Interviewer: What chemical problem does this site pose?

Designer: The target, preprotein translocase subunit SecB from Bifidobacterium pseudolongum, presents strands that mix greasy and polar side chains, bordered by acidic loops. A helical minibinder has to cover that surface while accommodating its charges. Every structure and binding effect we discuss is inferred by computation, not observed.

Interviewer: The target sequence is: MTIEELLNHTRLTNLRMQYEREGMLPFIGSIVPEAEDMELDQAQWKVAAGITDEELNFISGIRLRSDNAFYEVHYSIDYALEGCPAAEVGDELICEFFSRVAFFAVYPYFRASISQQAARIEEPAPLLPIVKAGDVSFNSMNIVRADTGHDSEQSEE

The 82-residue starting binder is: SRERAERTLRRLLRLAQEALERGDDERFLIALLFYLALASRAFDSSRYKDDYQRVIIVLWDDDGDPTEVAREIFREIRRERR

Here is the predicted structure of the unmutated complex.
Amino acid sequence: MTIEELLNHTRLTNLRMQYEREGMLPFIGSIVPEAEDMELDQAQWKVAAGITDEELNFISGIRLRSDNAFYEVHYSIDYALEGCPAAEVGDELICEFFSRVAFFAVYPYFRASISQQAARIEEPAPLLPIVKAGDVSFNSMNIVRADTGHDSEQSEE
Amino acid sequence: SRERAERTLRRLLRLAQEALERGDDERFLIALLFYLALASRAFDSSRYKDDYQRVIIVLWDDDGDPTEVAREIFREIRRERR
């Protein structure tokens, strides 16, 4: 299956902020002790995917440290999977789909969220974009497969 | 359908248990997160949404103590579904 075929079988159904946290250094260190040890203006990403018979889901989060502040935000990005067996959607294709489709859907929301976080604590918005090819591993991620094509017969009772 | 959602939830619990048994904490947390997300939608429960937030914070942490919070959430879910 190609990325173009998967695009024809997917529809964005939900894009929602699930969690955010921001604060001034050093004060945020009482909550996020590792914040002061983070590299300046270098995004840390968490990305994971889930696939069922009916959905392709992503969770994606960013942590970012500026000179005086720490920012963290997580989004869920959900696609309906229609007219396509989940078993035909391989893990490499899921990674490609995130990199070429879902990431670009969520990235403006990350930018807006971080800008709003900065405004709330009266800091300049961090410089974006901060993601380059090779800085974040979009070619691999943890993928949880809960579709019928990957279950044992005993678990499908 | 409701039956399909329940079947998917059971699969997610099984996947989380398997990851926990292998010592694969990151996969355990991610399977648990997808369980909580689906359960929150299926049961319209603020409890699952609160637990989701507690687990997603742990996802960034390599320390064992915060992961124990996620393990306790998982144990409680398993008791409820027996």

What does Tyr52→Phe do in the binder's third helix?

Designer: The modelled interface improves, and this mutant becomes the running best. Tyr52 lies against the target's Gln18; Phe keeps that contact and adds Ile59. Shedding the hydroxyl probably suits the ring to this hydrocarbon neighbour, although contacts also rearrange elsewhere.

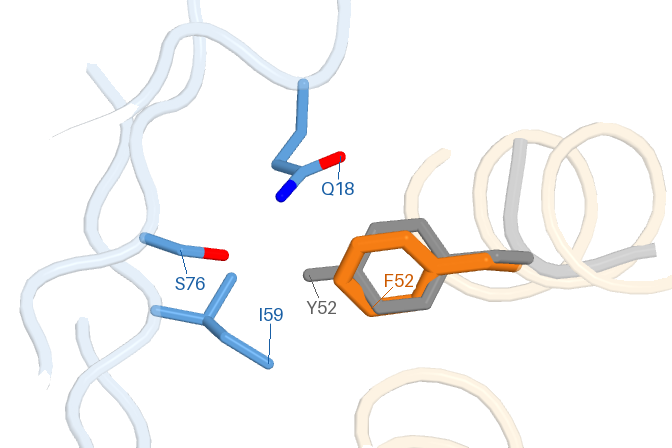
Tyr52→Phe near target Gln18, Ile59 and Ser76, with the old side chain gray, the new one orange and target residues blue. Here and below, any dashes link polar atoms that lie close in one sampled model; some don't hold up in repeat predictions, and the text doesn't count them.

Interviewer: With Phe52 in place, what about Ile56→Val, a turn further on?

Designer: It scores below the running best. Both residues touch the target's His74, but Val is a carbon smaller and may fill the space less well.

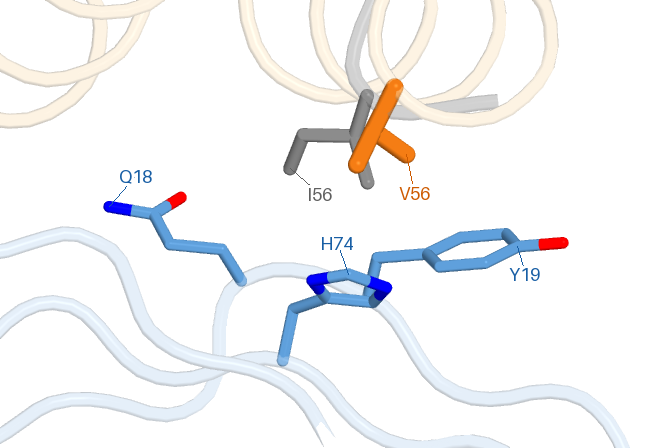
Ile56→Val with target Gln18, Tyr19 and His74.

Interviewer: How do Arg4→Trp, Phe34→His, Arg41→Tyr and Leu59→Ile fare together?

Designer: The mutant scores far below the running best, with no reliable placement on the target. Beforehand, Arg4 pairs with the target's Glu54, Arg41 with Glu55 and Asp78, Phe34 covers a patch of strands, and Leu59 makes a backbone hydrogen bond to Lys46. Removing positive charges while making the ring polar could be too disruptive, but the effects cannot be separated.

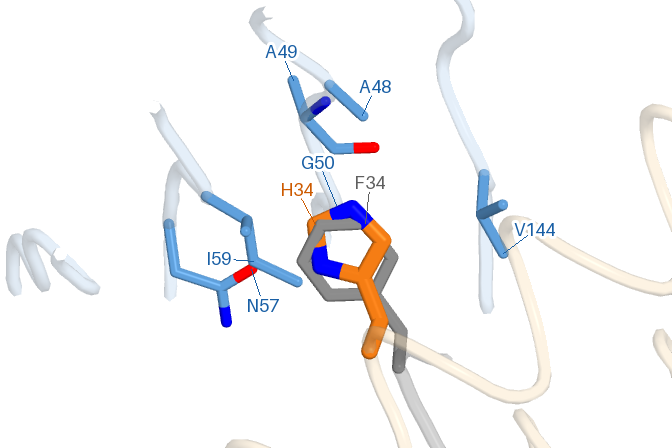
Phe34→His with target Ala48, Ala49, Gly50, Asn57, Ile59 and Val144.

Interviewer: And Leu59→Tyr alone, in the third helix?

Designer: The modelled interface deteriorates. Tyr retains the backbone hydrogen bond to the target's Lys46 and also rests against that residue, so the contacts offer no explanation.

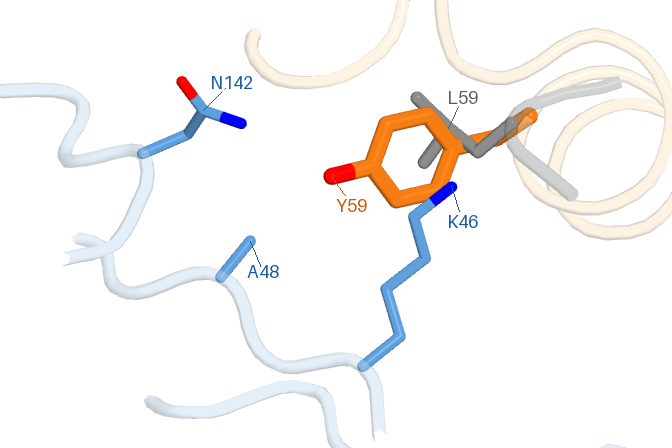
Leu59→Tyr with target Lys46, Ala48 and Asn142.

Interviewer: What happens with Lys49→Ile in the same helix?

Designer: That scores below the running best. Lys49 sits near the target's Arg16, a like charge, whereas Ile only grazes it. Any relief from repulsion is apparently outweighed, perhaps because the binder's Phe34 loses contact with the target's Val144.

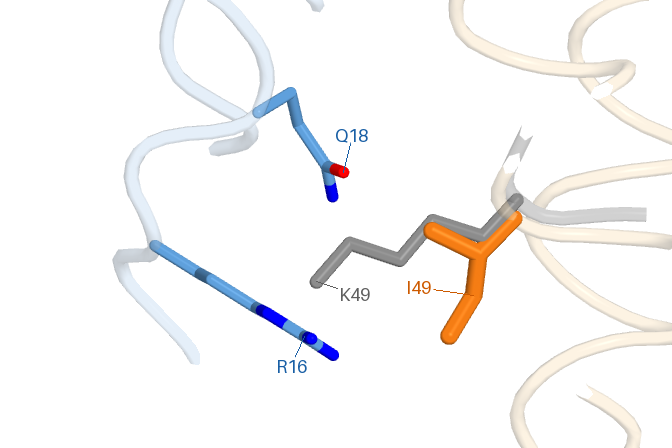
Lys49→Ile with target Arg16 and Gln18.

Interviewer: In the second helix, what does Ala31→Glu do?

Designer: The modelled interface deteriorates. Ala31 just brushes the target's Val144. Glu presses against it, while the binder's Ile30 loses its own contact there. A larger, charged residue probably makes a poor neighbour for this valine.

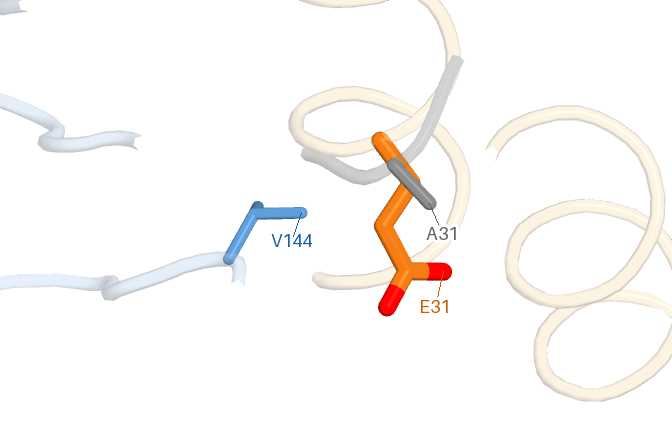
Ala31→Glu with target Val144.

Interviewer: What about combining Phe34→Met, Arg41→Lys, Ile56→Leu and Asp61→Pro?

Designer: This mutant falls far below the running best. Of the target residues under Phe34, Met keeps Gly50 and Val144 but gives up Ala48, Ala49, Asn57 and Ile59. Lys41 pairs with the target's Glu55 but no longer Asp78, and Leu56 still meets His74. Pro61 removes a like charge near the target's Glu34, though proline can disturb a helix. No single substitution can be blamed.

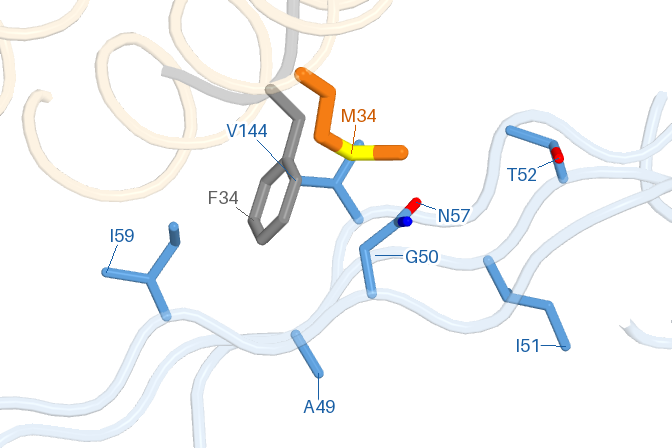
Phe34→Met with target Ala49, Gly50, Ile51, Thr52, Asn57, Ile59 and Val144.

Interviewer: At the binder's amino end, how do Ser1→Ala, Arg4→Ile, Arg11→Lys and Leu12→Met fare?

Designer: Together they score below the running best, and the binder shifts position. Ala1 loses a faint contact with the target's Glu54, and Ile4 touches that residue without Arg4's salt bridge. Lys11 pairs with Glu54 in place of the target's Asp151, while Met12 lacks Leu12's close fit against Val144 and Ala146. The first helix seems to settle into a less favourable arrangement.

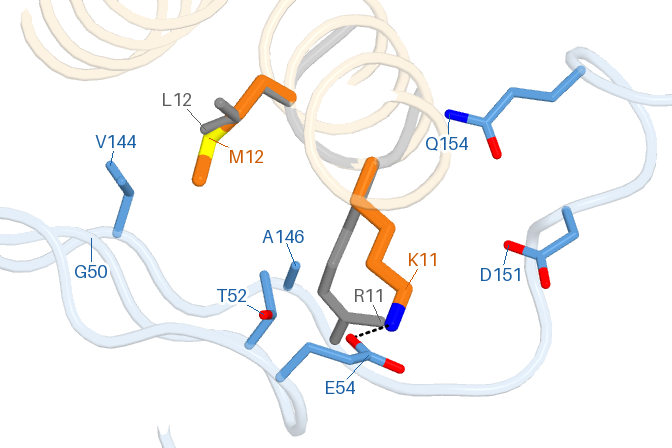
Arg11→Lys and Leu12→Met, with the old binder laid onto the new pose, near target Gly50, Thr52, Glu54, Val144, Ala146 and Asp151.

Interviewer: And Arg11→Glu by itself?

Designer: The modelled interface deteriorates. Arg11 forms a salt bridge with the target's Asp151 and a hydrogen bond to the backbone of Asp147. Glu keeps only the contact with Ala146. Its carboxylate cannot replace arginine's charge or hydrogen-bond donors, which likely matter beside this acidic stretch.

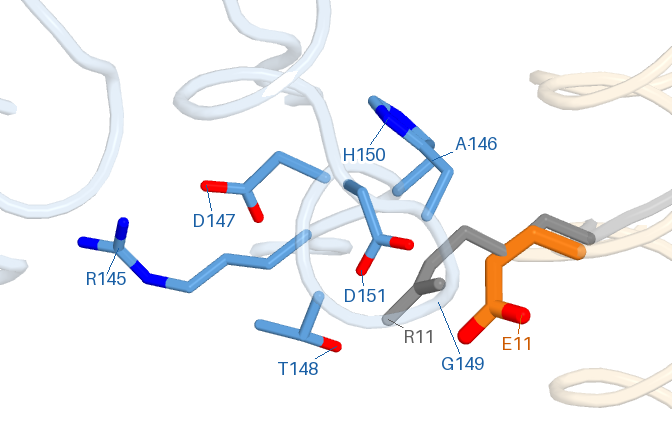
Arg11→Glu with target residues Arg145 through Asp151.

Interviewer: What comes of Arg4→Phe, Leu12→Val, Leu15→Ile and Arg27→Lys?

Designer: The combination scores below the running best. Phe4 lies against the target's Asp53 and Glu54 but cannot form a salt bridge, and the shorter Val12 hardly reaches Ala146. Ile15 adds the target's Val144 to its Ala146 contact, and Lys27 preserves the hydrogen bond to Ile143's backbone. The losses at binder positions 4 and 12 are plausible causes, but neither is isolated.

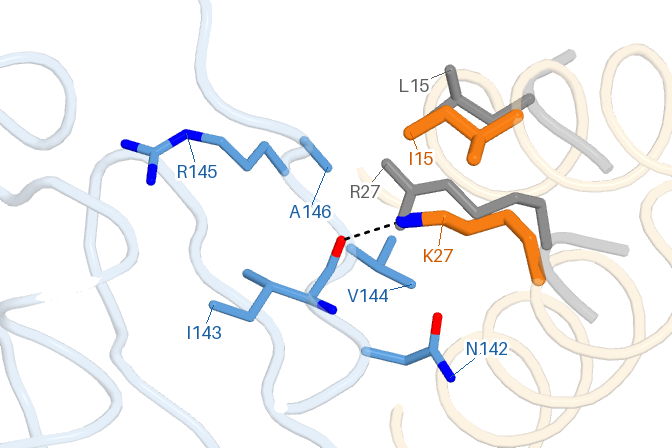
Leu15→Ile and Arg27→Lys with target residues Asn142 through Ala146.

Interviewer: What does Phe34→Val do alone, in the second helix?

Designer: The modelled interface deteriorates sharply. Phe34 spans the target's Ala48, Ala49, Gly50, Asn57, Ile59 and Val144, whereas Val reaches only Gly50. Glycine and alanine leave room for a broad ring, and a small branched side chain probably leaves that space empty.

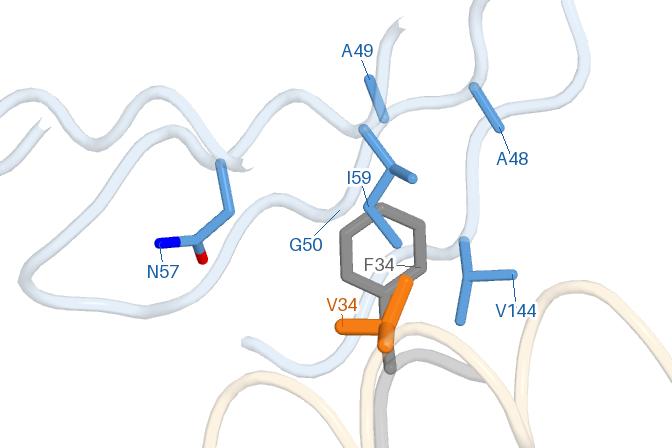
Phe34→Val with target Ala48, Ala49, Gly50, Asn57, Ile59 and Val144.

Interviewer: Further along that helix, what about Arg41→Tyr on its own?

Designer: It scores far below the running best. Salt bridges to the target's Glu55 and Asp78 give way to a hydrogen bond with Asn14 and contact with Arg16. The binder moves, and its Arg11 separates from the target's Asp151. This suggests that Arg41 helps hold the whole binder in position.

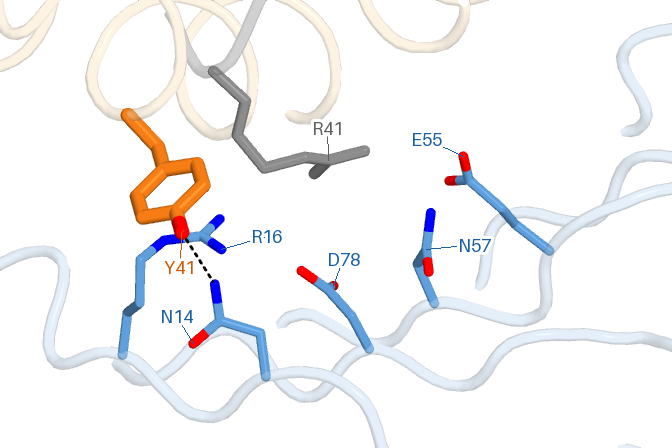
Arg41→Tyr with target Asn14, Arg16, Glu55, Asn57 and Asp78.

Interviewer: How does Ile30→Met fare, also in the second helix?

Designer: The modelled interface deteriorates greatly. Met keeps Ile's contacts with the target's Asn142 and Val144 and adds Ala48, so lost contact is not the reason. A long, flexible side chain may fit here less well than a compact branched one.

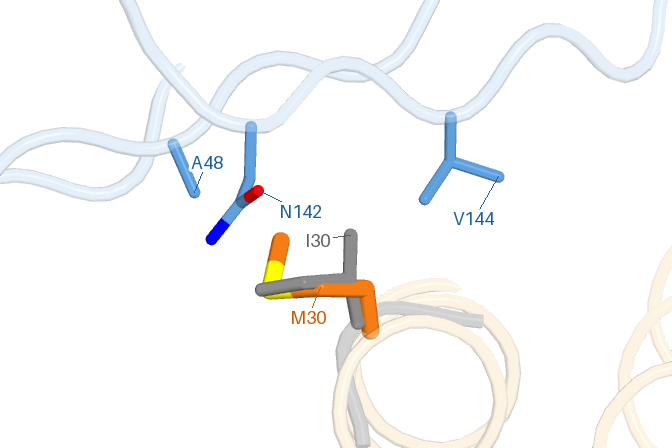
Ile30→Met with target Ala48, Asn142 and Val144.

Interviewer: And Leu33→Glu, a turn away?

Designer: That mutant lands far below the running best. Both side chains lie against the target's Ile59, but Glu brings a charge to a hydrophobic contact. The likely cost is stripping water from a carboxylate with no partner to compensate.

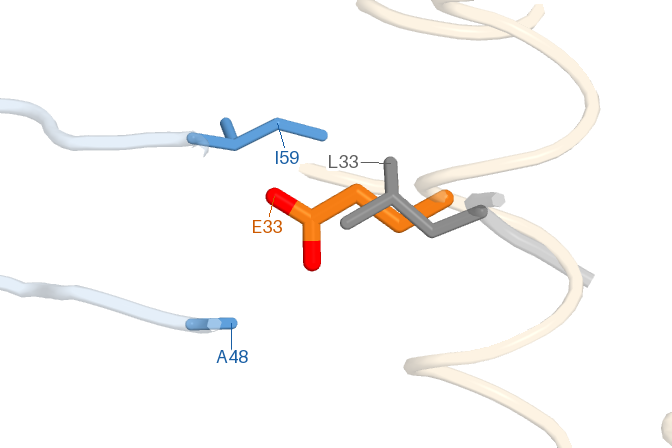
Leu33→Glu with target Ala48 and Ile59.

Interviewer: What is the effect of Phe34→Tyr?

Designer: A large deterioration of the modelled interface. Tyr hydrogen-bonds to the target's backbone at Ala48, Gly50 and Asn57, but loses Phe's packing against Ala48 and Val144. Those bonds may not repay burying a hydroxyl and disturbing the ring's fit. Considered alongside Val, this suggests that the patch needs both size and nonpolar character.

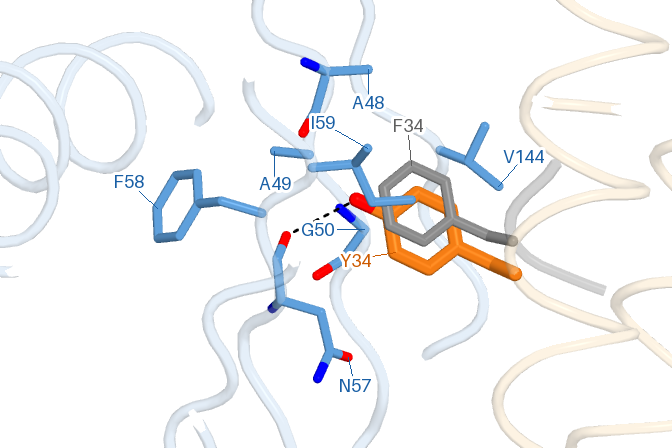
Phe34→Tyr with target Ala48, Ala49, Gly50, Asn57, Phe58, Ile59 and Val144.

Interviewer: Back in the first helix, what about Arg11→Phe?

Designer: It scores far below the running best. The ring rests on the target's Thr52 and Ala146, losing the bonds to Asp147 and Asp151. The binder's Arg41 also loses its salt bridge with the target's Glu55. That wider disturbance may explain why Phe costs more than Glu here.

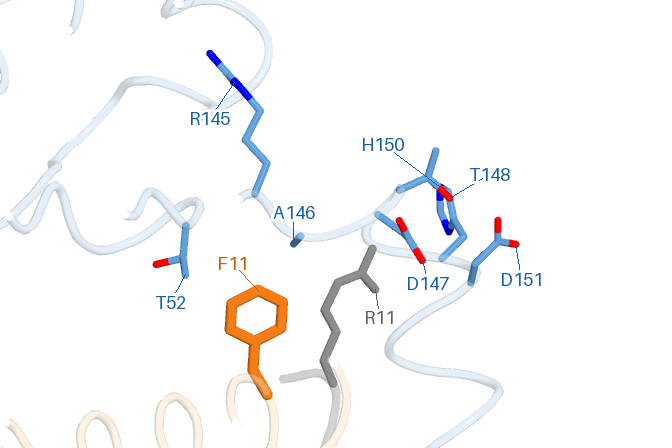
Arg11→Phe with target Thr52, Arg145, Ala146, Asp147, Thr148, His150 and Asp151.

Interviewer: How do Ile30→Val, Ala37→Leu, Gln53→Arg and Pro66→Ala fare together?

Designer: The modelled interface improves, making this mutant the running best. Val30 retains the target's Asn142 and Val144. Leu37 lightly touches the target's Gln18, Asn57, Ile59 and Asp78, where Ala makes no lasting contact. Arg53 preserves the hydrogen bond to Gln18's backbone and the contact with Tyr19. Position 66, in the fourth helix, stays clear of the target. Leu37 may fill a gap and Ala66 may steady its helix, but neither can be credited individually.

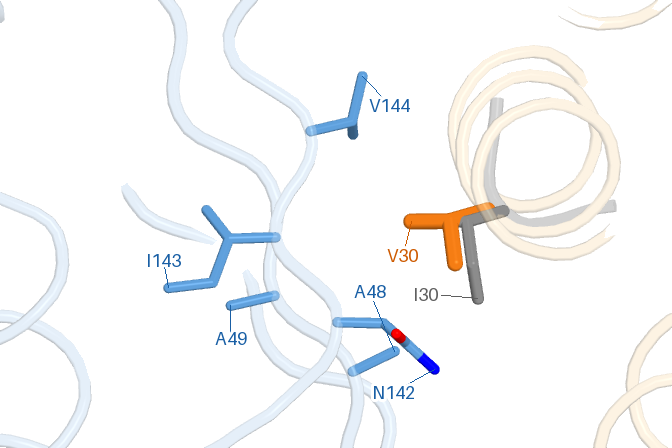
Ile30→Val with target Ala48, Ala49, Asn142, Ile143 and Val144.

Interviewer: On that background, what do Arg14→Ile, Arg53→Trp, Ile56→Leu and Trp60→Met do?

Designer: They score far below the running best. Ile14 forfeits a salt bridge with the target's Asp151. Trp53 keeps the backbone bond to the target's Gln18 but loses Tyr19, and Leu56 keeps His74 but loses Ile59. Trp60 covers the target's Gln44 through Lys46, Gly61 through Arg63, and His74, whereas Met reaches only Lys46 and His74. Losing that broad ring probably contributes, though its share is unknown.

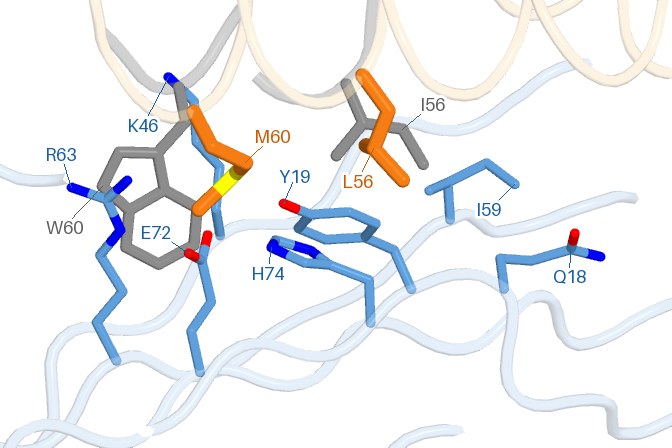
Trp60→Met and Ile56→Leu with target Gln18, Tyr19, Lys46, Ile59, Arg63, Glu72 and His74.

Interviewer: Which design comes out best overall?

Designer: The one carrying Ile30→Val, Ala37→Leu, Tyr52→Phe, Gln53→Arg and Pro66→Ala. It scores above the starting binder, and its interface is predicted with confidence. Its sequence is: SRERAERTLRRLLRLAQEALERGDDERFLVALLFYLLLASRAFDSSRYKDDFRRVIIVLWDDDGDATEVAREIFREIRRERR

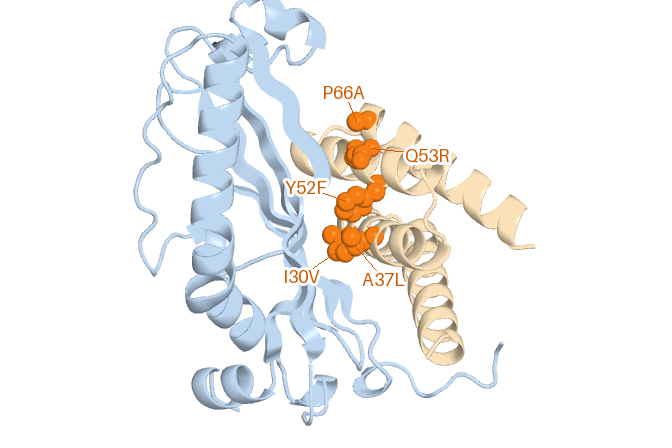
The final complex, with the target pale blue, the binder pale orange and side chains that differ from the start as orange spheres.

Interviewer: What does this target want from a binder?

Designer: The predictions favor a nonpolar centre flanked by arginines. The binder's Phe34 covers the patch around the target's Gly50, while Leu33, Phe52 and Ile56 gather around the target's Ile59. A compact branched residue at binder position 30 meets the target's Val144. The binder's Trp60 adds broad coverage near the target's His74, though it is never changed alone.

Among the charges, the predictions favor the binder's Arg11 beside the target's Asp151, and Arg41 between the target's Glu55 and Asp78. The binder's Arg4 and Arg14 add salt bridges whose individual worth is less certain.

They argue against shrinking or hydroxylating Phe34, placing Glu at binder positions 11, 31 or 33, putting Met at 30, or replacing Arg11 or Arg41 with an aromatic ring. Extra contacts alone do not ensure better predicted binding: the side chain's shape and polarity also have to suit the surface.